# Tuning a minibinder against ribosomal protein uS7

A methionine on a helix rich in charged residues was the most distinctive feature of this site on small ribosomal subunit protein uS7 from Campylobacter hominis. Beside that helix lay strands with a largely polar surface.

Target sequence: MRRRKALVREVLPDPIYGNKVITKFINSLMYDGKKSIATKIMYGAINLIDQKGGEKKGIEVFNDAIENVKPVLEVKSRRVGGATYQVPIEVRPARQQALAIRWIIAFARKRSERTMIEKLAYELLDAANSKGSSFKKKEDTYKMAEANKAFAHYRW

Starting minibinder, 64 residues: DDEEIIDEMVYELYLLVEAGMSDEEIEREIHRMLTRYGVDDPRDRRHLIKYLRDQRKVFRLMQQ

Structure prediction before any mutation:
């Protein structure tokens, strides 16, 4: 076996902004391998943010949303002997980004706006302004970590 | 992933406690969660019920 590296695959930067995080977001947004639909949703959301005429460009809102939702701590269930605990865990940078993307997509999908483009645009706007369900999930994650800090010695 | 399902149930529990639901209402929601997430084995159900009850107490103390 000549694979000396882990299965880490670098993604190409997106063709419009040169941003690898947008490519990762599109890949996570994709249903059933339908990248063209995910691509249309991603750029449609950024364009809708631009059209709203705020002080920040849609790409800046996107970047701010990701940064605001990234957690540095999370809680994970761990079985130790016969019991299960919520264990506070420090989050590595690559996973911080992956969790932020995952939460923004999941909570955007739960929104009430008519189209996915609108759902994603408004979730990104809220997250960039320290509001919305994705940002609340990050804050609640920190509260759950604090509540279970006595179990931090079970971390791995 | 069983651990992710458990983590999702714990977050749902956190939200129920945050919303001020009574212990009796939360107990009923715990049973509904287990059914919704497909936890059918009686031993797994007993284990997770105890775990979620313990976490409810943890989150209650946090709310003071």
């Amino acid at each position: 076996m000549r694979r000396r590296k882990a299965l880490v695959r670098e993604v190409l930067p997106d063709p419009i902004y040169g941003n690898k995080v947008i490519t990762k977001f599109i890949n996570s947004l994709m249903y059933d391998g339908k990248k063209s639909i995910a691509t249309k949703i991603m750029y449609g959301a950024i364009n809708l943010i631009d059209q709203k005429g705020g002080e920040k460009k849609g790409i800046e809102v996107f970047n701010d949303a990701i940064e605001n939702v990234k957690p540095v701590l999370e809680v994970k269930s761990r079985r130790v002997g016969g019991a299960t605990y919520q264990v506070p865990i420090e989050v590595r940078p690559a996973r911080q980004q992956a969790l932020a993307i995952r939460w923004i997509i999941a909570f955007a999908r739960k929104r009430s706006e008519r189209t996915m483009i609108e759902k994603l645009a408004y979730e990104l706007l809220d997250a960039a302004n320290s509001k919305g369900s994705s940002f609340k999930k990050k804050e609640d994650t920190y509260k759950m970590a604090e509540a279970n800090k006595a179990f931090a010695h079970y971390r791995w | 992933d069983d651990e992710e399902i458990i983590d999702e149930m714990v977050y749902e529990l956190y939200l129920l406690v945050e919303a001020g639901m009574s212990d009796e209402e939360i107990e009923r929601e715990i049973h509904r969660m287990l059914t919704r997430y497909g936890v059918d084995d009686p031993r797994d159900r007993r284990h997770l019920i105890k775990y979620l009850r313990d976490q409810r107490k943890v989150f209650r103390l946090m709310q003071q």

That methionine, target Met144, met Tyr11 and Tyr14 from the binder's first helix and Phe59 from its third. Both helices also reached the target's strands. All structures and binding effects described here were predicted by computer, and none was measured in a laboratory. Every replacement was made in the binder, on the running best, which was initially the starting design.

## Glu8 to Asp

Glu8, in the first helix, had no lasting contact with the target. Shortening it to Asp left predicted affinity about the same. Asp8 found no steady partner either, which probably explained the indifference, and it was not kept.

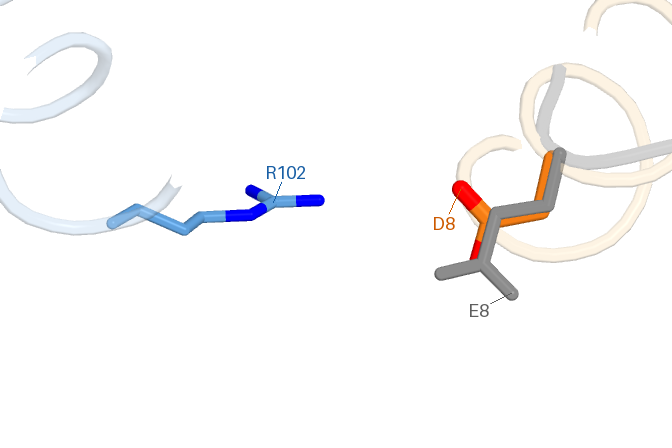
Binder Glu8 to Asp, with the old side chain in gray, the new one in orange and target Arg102 in blue. Only one of the repeated predictions is pictured each time, with dashes for its possible hydrogen bonds; only those that persist from model to model count as bonds in the text.

## Met62 to Gln

Met62, in the third helix, rested against target Lys143, Glu146 and Ala147. Gln was predicted to diminish binding greatly, and the binder could no longer be placed reliably. A polar amide was probably a poor cover for the alanine and the hydrocarbon stems of its charged neighbours.

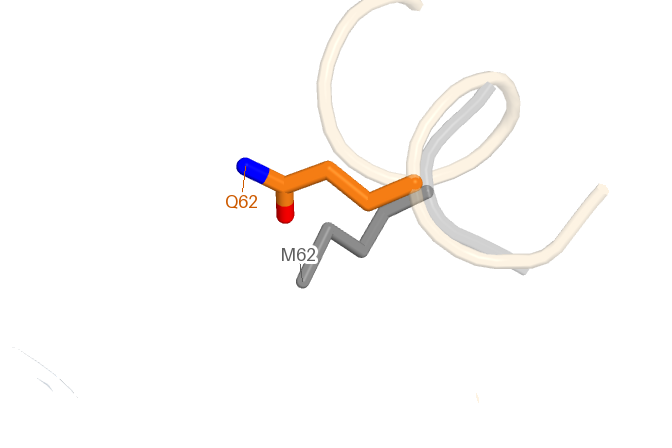
Met62 to Gln, with the old binder overlaid on the new pose and no target residue near enough to draw.

## Tyr14 to Asn, Glu18 to Gln and Met62 to Tyr

In the first helix, Tyr14 hydrogen-bonded to target Asp140 and lay against it, Lys143 and Met144, while Glu18 formed a salt bridge with target Lys136. Met62 covered target Lys143, Glu146 and Ala147. The predicted effect was strongly negative, with no dependable pose. Losing the ring at position 14 was a plausible cause, but this variant could not separate the replacements.

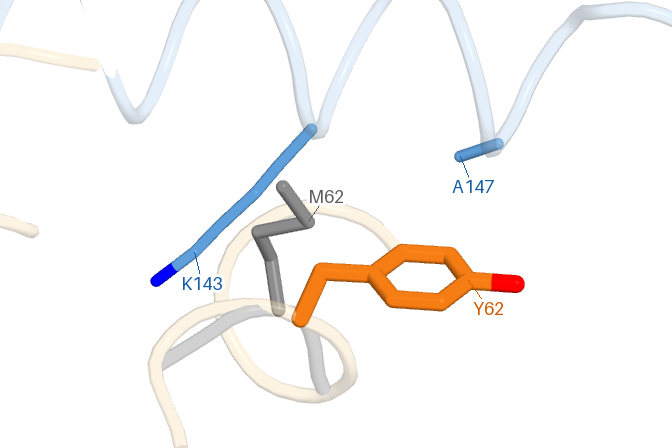
Met62 to Tyr near target Lys143 and Ala147, with the old binder overlaid on the new pose.

## Glu3 to Gln

Glu3, early in the first helix, only grazed target Ser77. Gln made no appreciable difference to predicted affinity and was not adopted. It leaned on target Lys76, but hydrogen bonds to target Ser77 and Thr84 disappeared elsewhere, perhaps cancelling any gain.

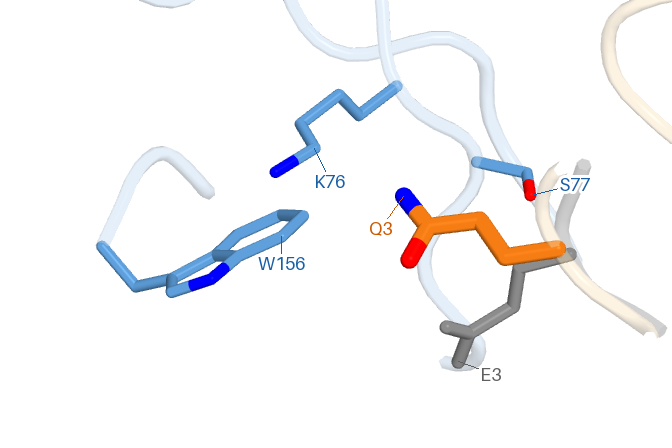
Glu3 to Gln, with target Lys76, Ser77 and Trp156.

## Glu18 to Gln

Glu18 paired with target Lys136 but also sat near the like-charged Asp140. With Gln, predicted affinity was probably lower. The amide merely brushed target Lys143, suggesting that the salt bridge had been worth more than the repulsion cost.

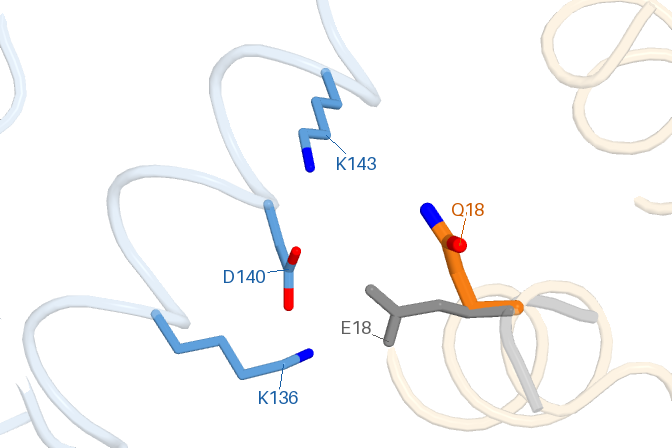
Glu18 to Gln, with target Lys136, Asp140 and Lys143.

## Asp7 to Gln

Asp7, in the first helix, hydrogen-bonded to target Gln86 and Ser77, including the serine's backbone. Gln was predicted to boost binding, and this variant became the running best. Gln7 kept the bond to Gln86 and lay against target Val75, while binder Glu3 took over the bonds to Ser77. A longer, neutral side chain may have let the helix settle better against the strands.

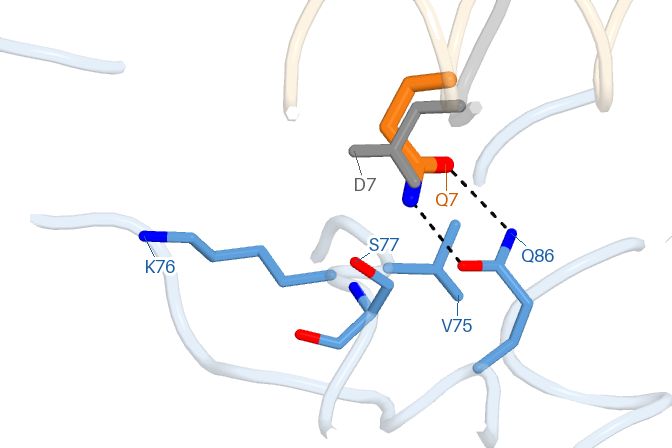
Asp7 to Gln, with target Val75, Lys76, Ser77 and Gln86.

## Gln7 to Glu

Gln7 touched target Val75 and Gln86, and Glu offered nearly the same shape with a negative charge. Predicted affinity was lower. Glu7 only skimmed target Val75, Lys76 and Ser77, and binder Glu3 lost its bonds to Ser77. In this setting, the amide's ability to donate hydrogen bonds may have mattered.

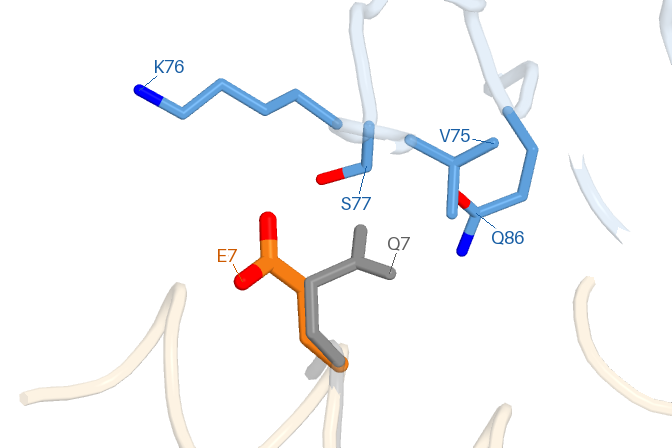
Gln7 to Glu, with target Val75, Lys76, Ser77 and Gln86.

## Tyr11 to Asp

Tyr11 lay across target Lys137, Asp140 and Met144 and hydrogen-bonded to Asp140. Asp gave far lower predicted affinity and no trustworthy pose. It probably both removed a broad packing surface and pushed a negative charge toward Asp140.

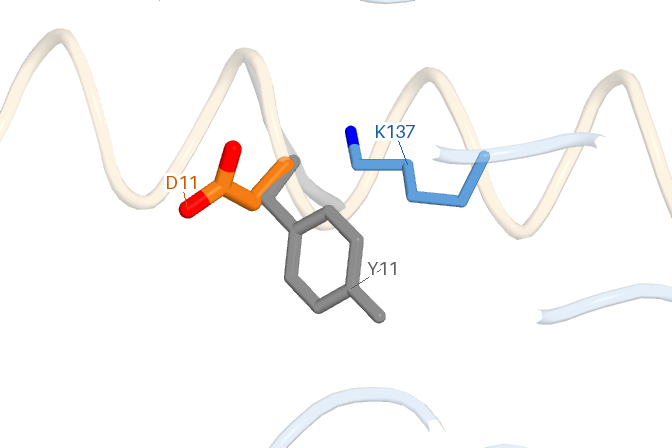
Tyr11 to Asp near target Lys137, with the old binder overlaid on the new pose.

## Met62 to Tyr

In the running best, Met62 touched target Lys143 and Ala147. The predicted effect of Tyr was positive, and it was carried forward alongside Gln7. The ring covered both residues and target Glu146, probably benefiting from its broader face. This suggested that the earlier triple variant had suffered from its other replacements.

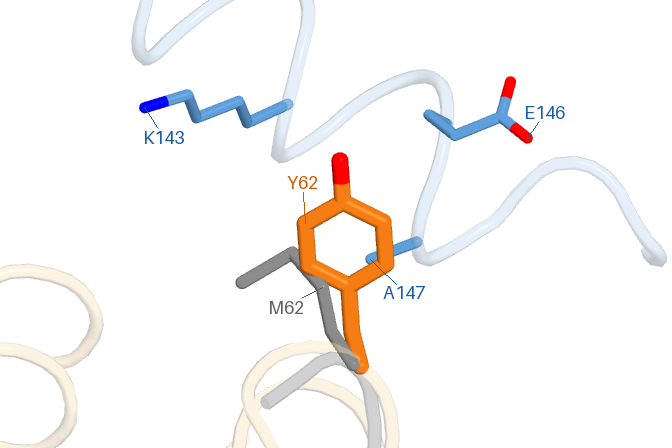
Met62 to Tyr, with target Lys143, Glu146 and Ala147.

## Tyr14 to Phe, His47 to Glu and Tyr51 to Leu

Tyr14 still covered target Asp140, Lys143 and Met144, bonding to Asp140. In the third helix, His47 scarcely reached target Arg79, while Tyr51 lay along target Thr84, Tyr85 and Gln86, bonding to Gln86. Predicted affinity was higher, and all three replacements joined the running best.

Phe14 preserved the packing without the hydrogen bond. Glu47 formed a salt bridge with Arg79 and a hydrogen bond with Thr84, and Leu51 touched only Thr84. Binder Gln7 shifted to bond with target Glu74 and the Val75 backbone. The new charge pair was an appealing explanation, although no replacement was isolated.

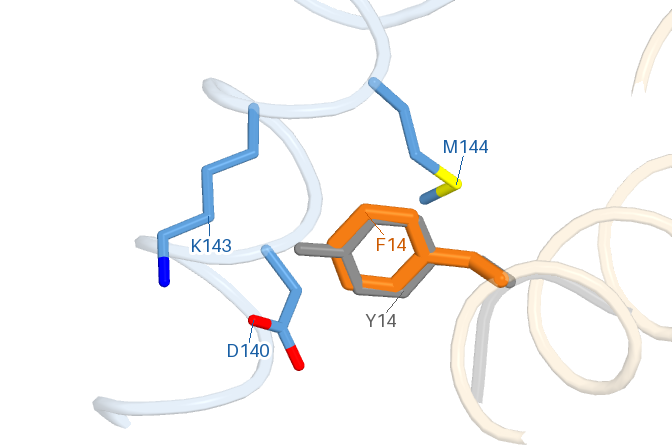
Tyr14 to Phe, with target Asp140, Lys143 and Met144.

## Glu3 to Asp

Glu3 now rested against target Lys76 and Ser77, hydrogen-bonding to the latter. The predicted effect of Asp was neutral, so Glu stayed. Asp3 kept those bonds and formed a salt bridge with Lys76, apparently an even trade for the lost packing.

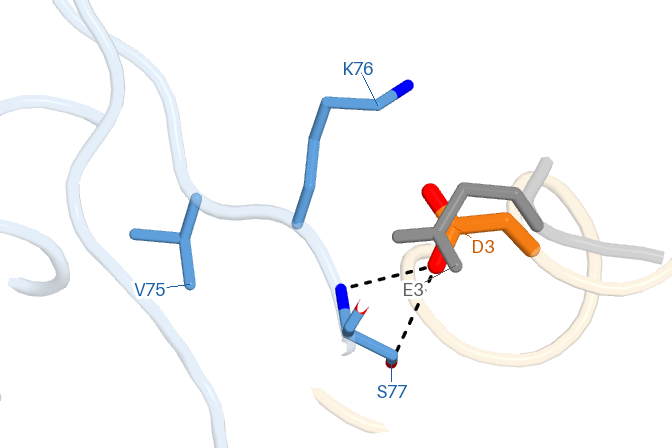
Glu3 to Asp, with target Val75, Lys76 and Ser77.

## Glu3 to Asp, Glu18 to Lys and Val58 to Ile

Glu3 contacted target Lys76 and Ser77, Glu18 paired with target Lys136, and Val58, in the third helix, touched target Ala147. Predicted affinity hardly moved, and the running best stood. Asp3 again paired with Lys76, and Ile58 additionally reached target Phe151. Lys18 bridged to target Asp140 but approached Lys136 and Lys143, so either charge seemed to bring both attraction and repulsion.

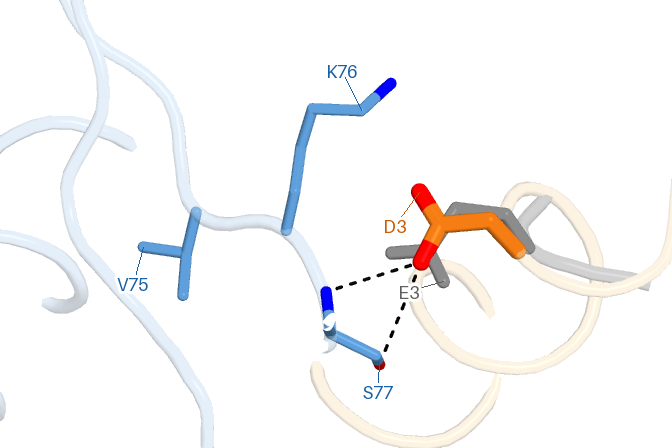
Glu3 to Asp within the combined variant, with target Val75, Lys76 and Ser77.

## Leu51 to Asn

Leu51 sat against target Thr84. Asn was predicted to bind about equally well and was not retained. It kept that contact and added a hydrogen bond to Thr84, which may only have repaid the cost of taking an amide out of water.

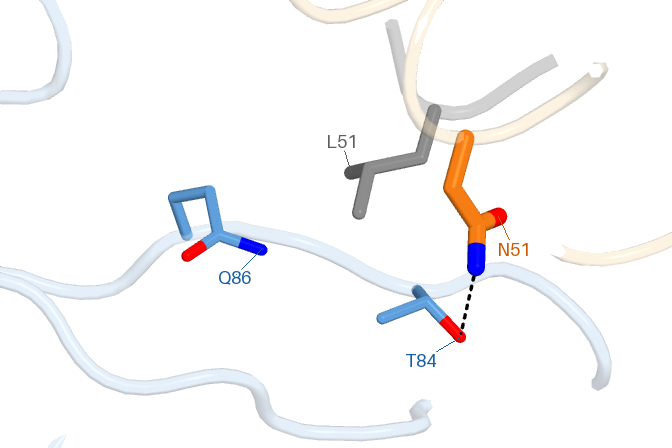
Leu51 to Asn, with target Thr84 and Gln86.

## Tyr62 to Phe

Tyr62 covered target Lys143, Glu146 and Ala147. Removing its hydroxyl left predicted affinity essentially unchanged, and Tyr remained. Phe62 covered the same residues, implying that the ring did the work.

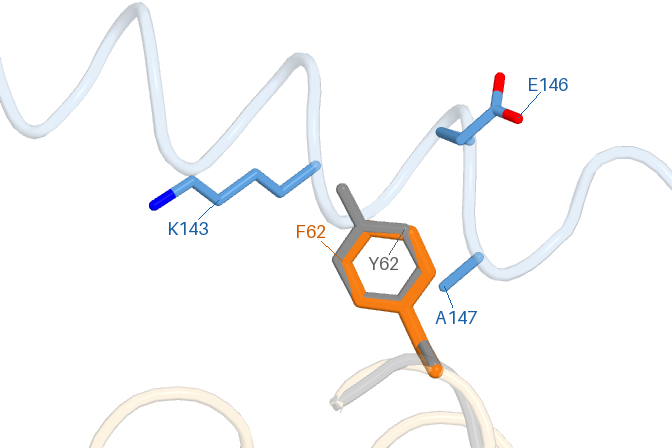
Tyr62 to Phe, with target Lys143, Glu146 and Ala147.

## Glu3 to His, Phe14 to Lys and Leu51 to Ser

Glu3 engaged target Lys76 and Ser77, Phe14 covered target Asp140, Lys143 and Met144, and Leu51 met target Thr84. Together the replacements were predicted to diminish binding sharply, leaving no reliable pose. Losing the ring at position 14 was again a suspect, though still not tested alone.

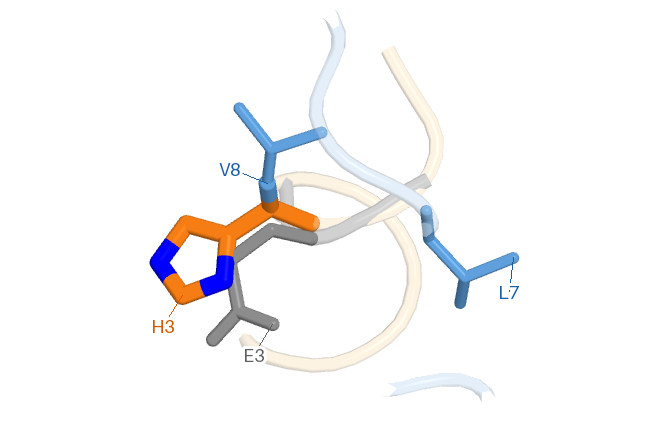
Glu3 to His near target Leu7 and Val8, with the old binder overlaid on the new pose.

## Gln7 to Glu, with Phe14, Glu47, Leu51 and Tyr62 present

Gln7 now hydrogen-bonded to target Glu74 and the Val75 backbone. With Glu, predicted affinity was about the same, and Gln was kept. Glu7 sat near the like-charged Glu74, and binder Glu3 again lost its bonds to target Ser77. New salt bridges, from Glu3 to target Lys76 and from Glu18 to target Lys143, may have compensated this time.

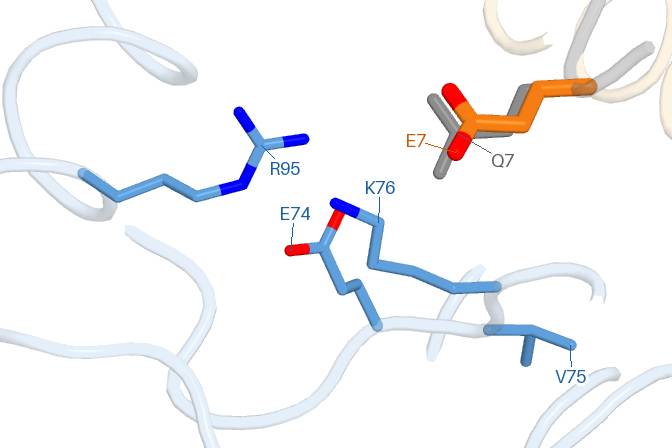
Gln7 to Glu, with target Glu74, Val75, Lys76 and Arg95.

## Val58 to His

Val58 rested on target Ala147. His had a negative predicted effect. It touched target Phe151 but gave up Ala147, whereas Ile had reached both, so nonpolar contact with the alanine was probably what counted.

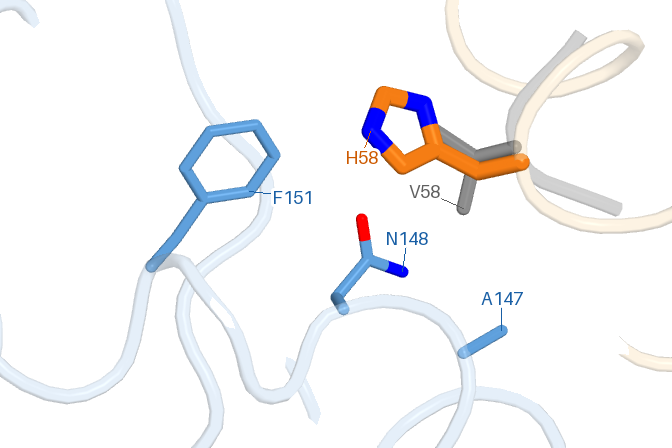
Val58 to His, with target Ala147, Asn148 and Phe151.

## Glu47 to Asn, Leu51 to Tyr and Val58 to Ile

Glu47 bonded to target Arg79 and Thr84, Leu51 touched Thr84, and Val58 touched target Ala147. No clear change in binding was predicted, and the running best stayed. Asn47 had no steady partner, Tyr51 regained target Tyr85 and Gln86, and Ile58 added target Phe151. The extra packing may have offset the lost salt bridge.

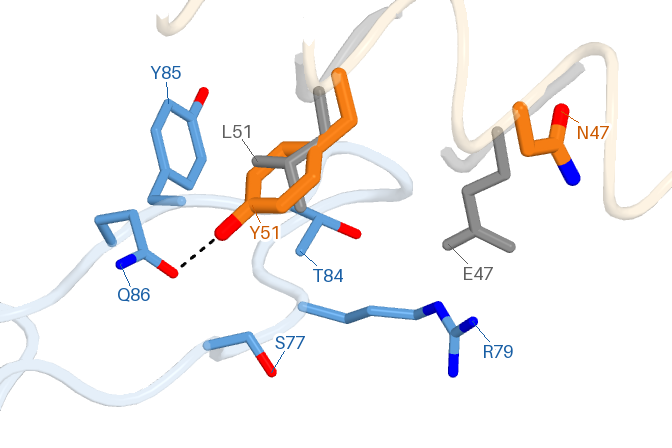
Leu51 to Tyr and Glu47 to Asn, with target Ser77, Arg79, Thr84, Tyr85 and Gln86.

## Tyr11 to Lys

Tyr11 still spanned target Lys137, Asp140 and Met144. Predicted affinity was much lower with Lys, and the binder's placement became uncertain. Since both charges had now fared poorly here, loss of the aromatic side chain was the likeliest common cause.

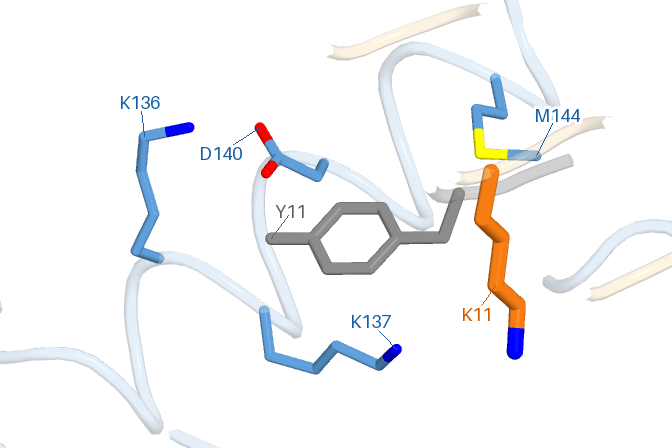
Tyr11 to Lys, with target Lys136, Lys137, Asp140 and Met144.

## The overall best and what the predictions favored

The overall best carried Asp7 to Gln, Tyr14 to Phe, His47 to Glu, Tyr51 to Leu and Met62 to Tyr. Its predicted affinity was far higher than the starting design's, and its interface was modelled with confidence.

Final sequence: DDEEIIQEMVYELFLLVEAGMSDEEIEREIHRMLTRYGVDDPRDRRELIKLLRDQRKVFRLYQQ

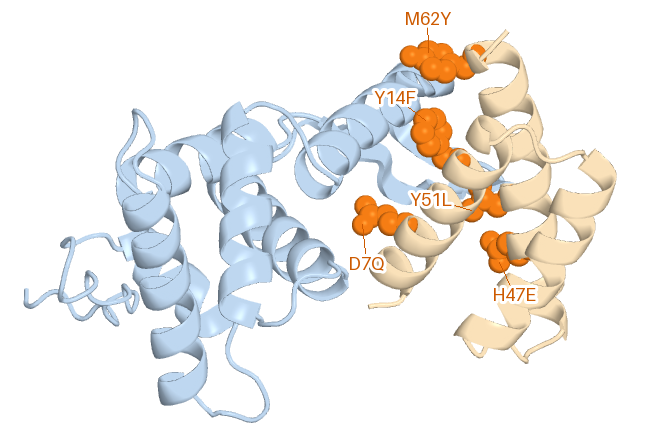
The final complex, with the target pale blue, the binder pale orange and side chains that differ from the start as orange spheres.

Against the target's Met144 helix, the predictions favored aromatic binder residues: Tyr at 11, probably a ring at 14, and Tyr or Phe at 62. Val or Ile at 58 suited target Ala147. Binder Phe59, Gln55 and Glu4 also made contacts in the final interface but were never varied.

Along the target's strands, the predictions allowed more freedom. They favored Gln at binder position 7, accepted Glu or Asp at 3 near target Lys76 and Ser77, and tolerated Leu, Asn or, in combination, Tyr at 51. Glu47 facing target Arg79 belonged to a favorable combination, and a charged residue at 18 was probably useful.

The predictions argued against a charge in place of Tyr11, Gln at 62, His at 58 and combinations that removed the ring at 14. An acid at position 7 at best matched Gln.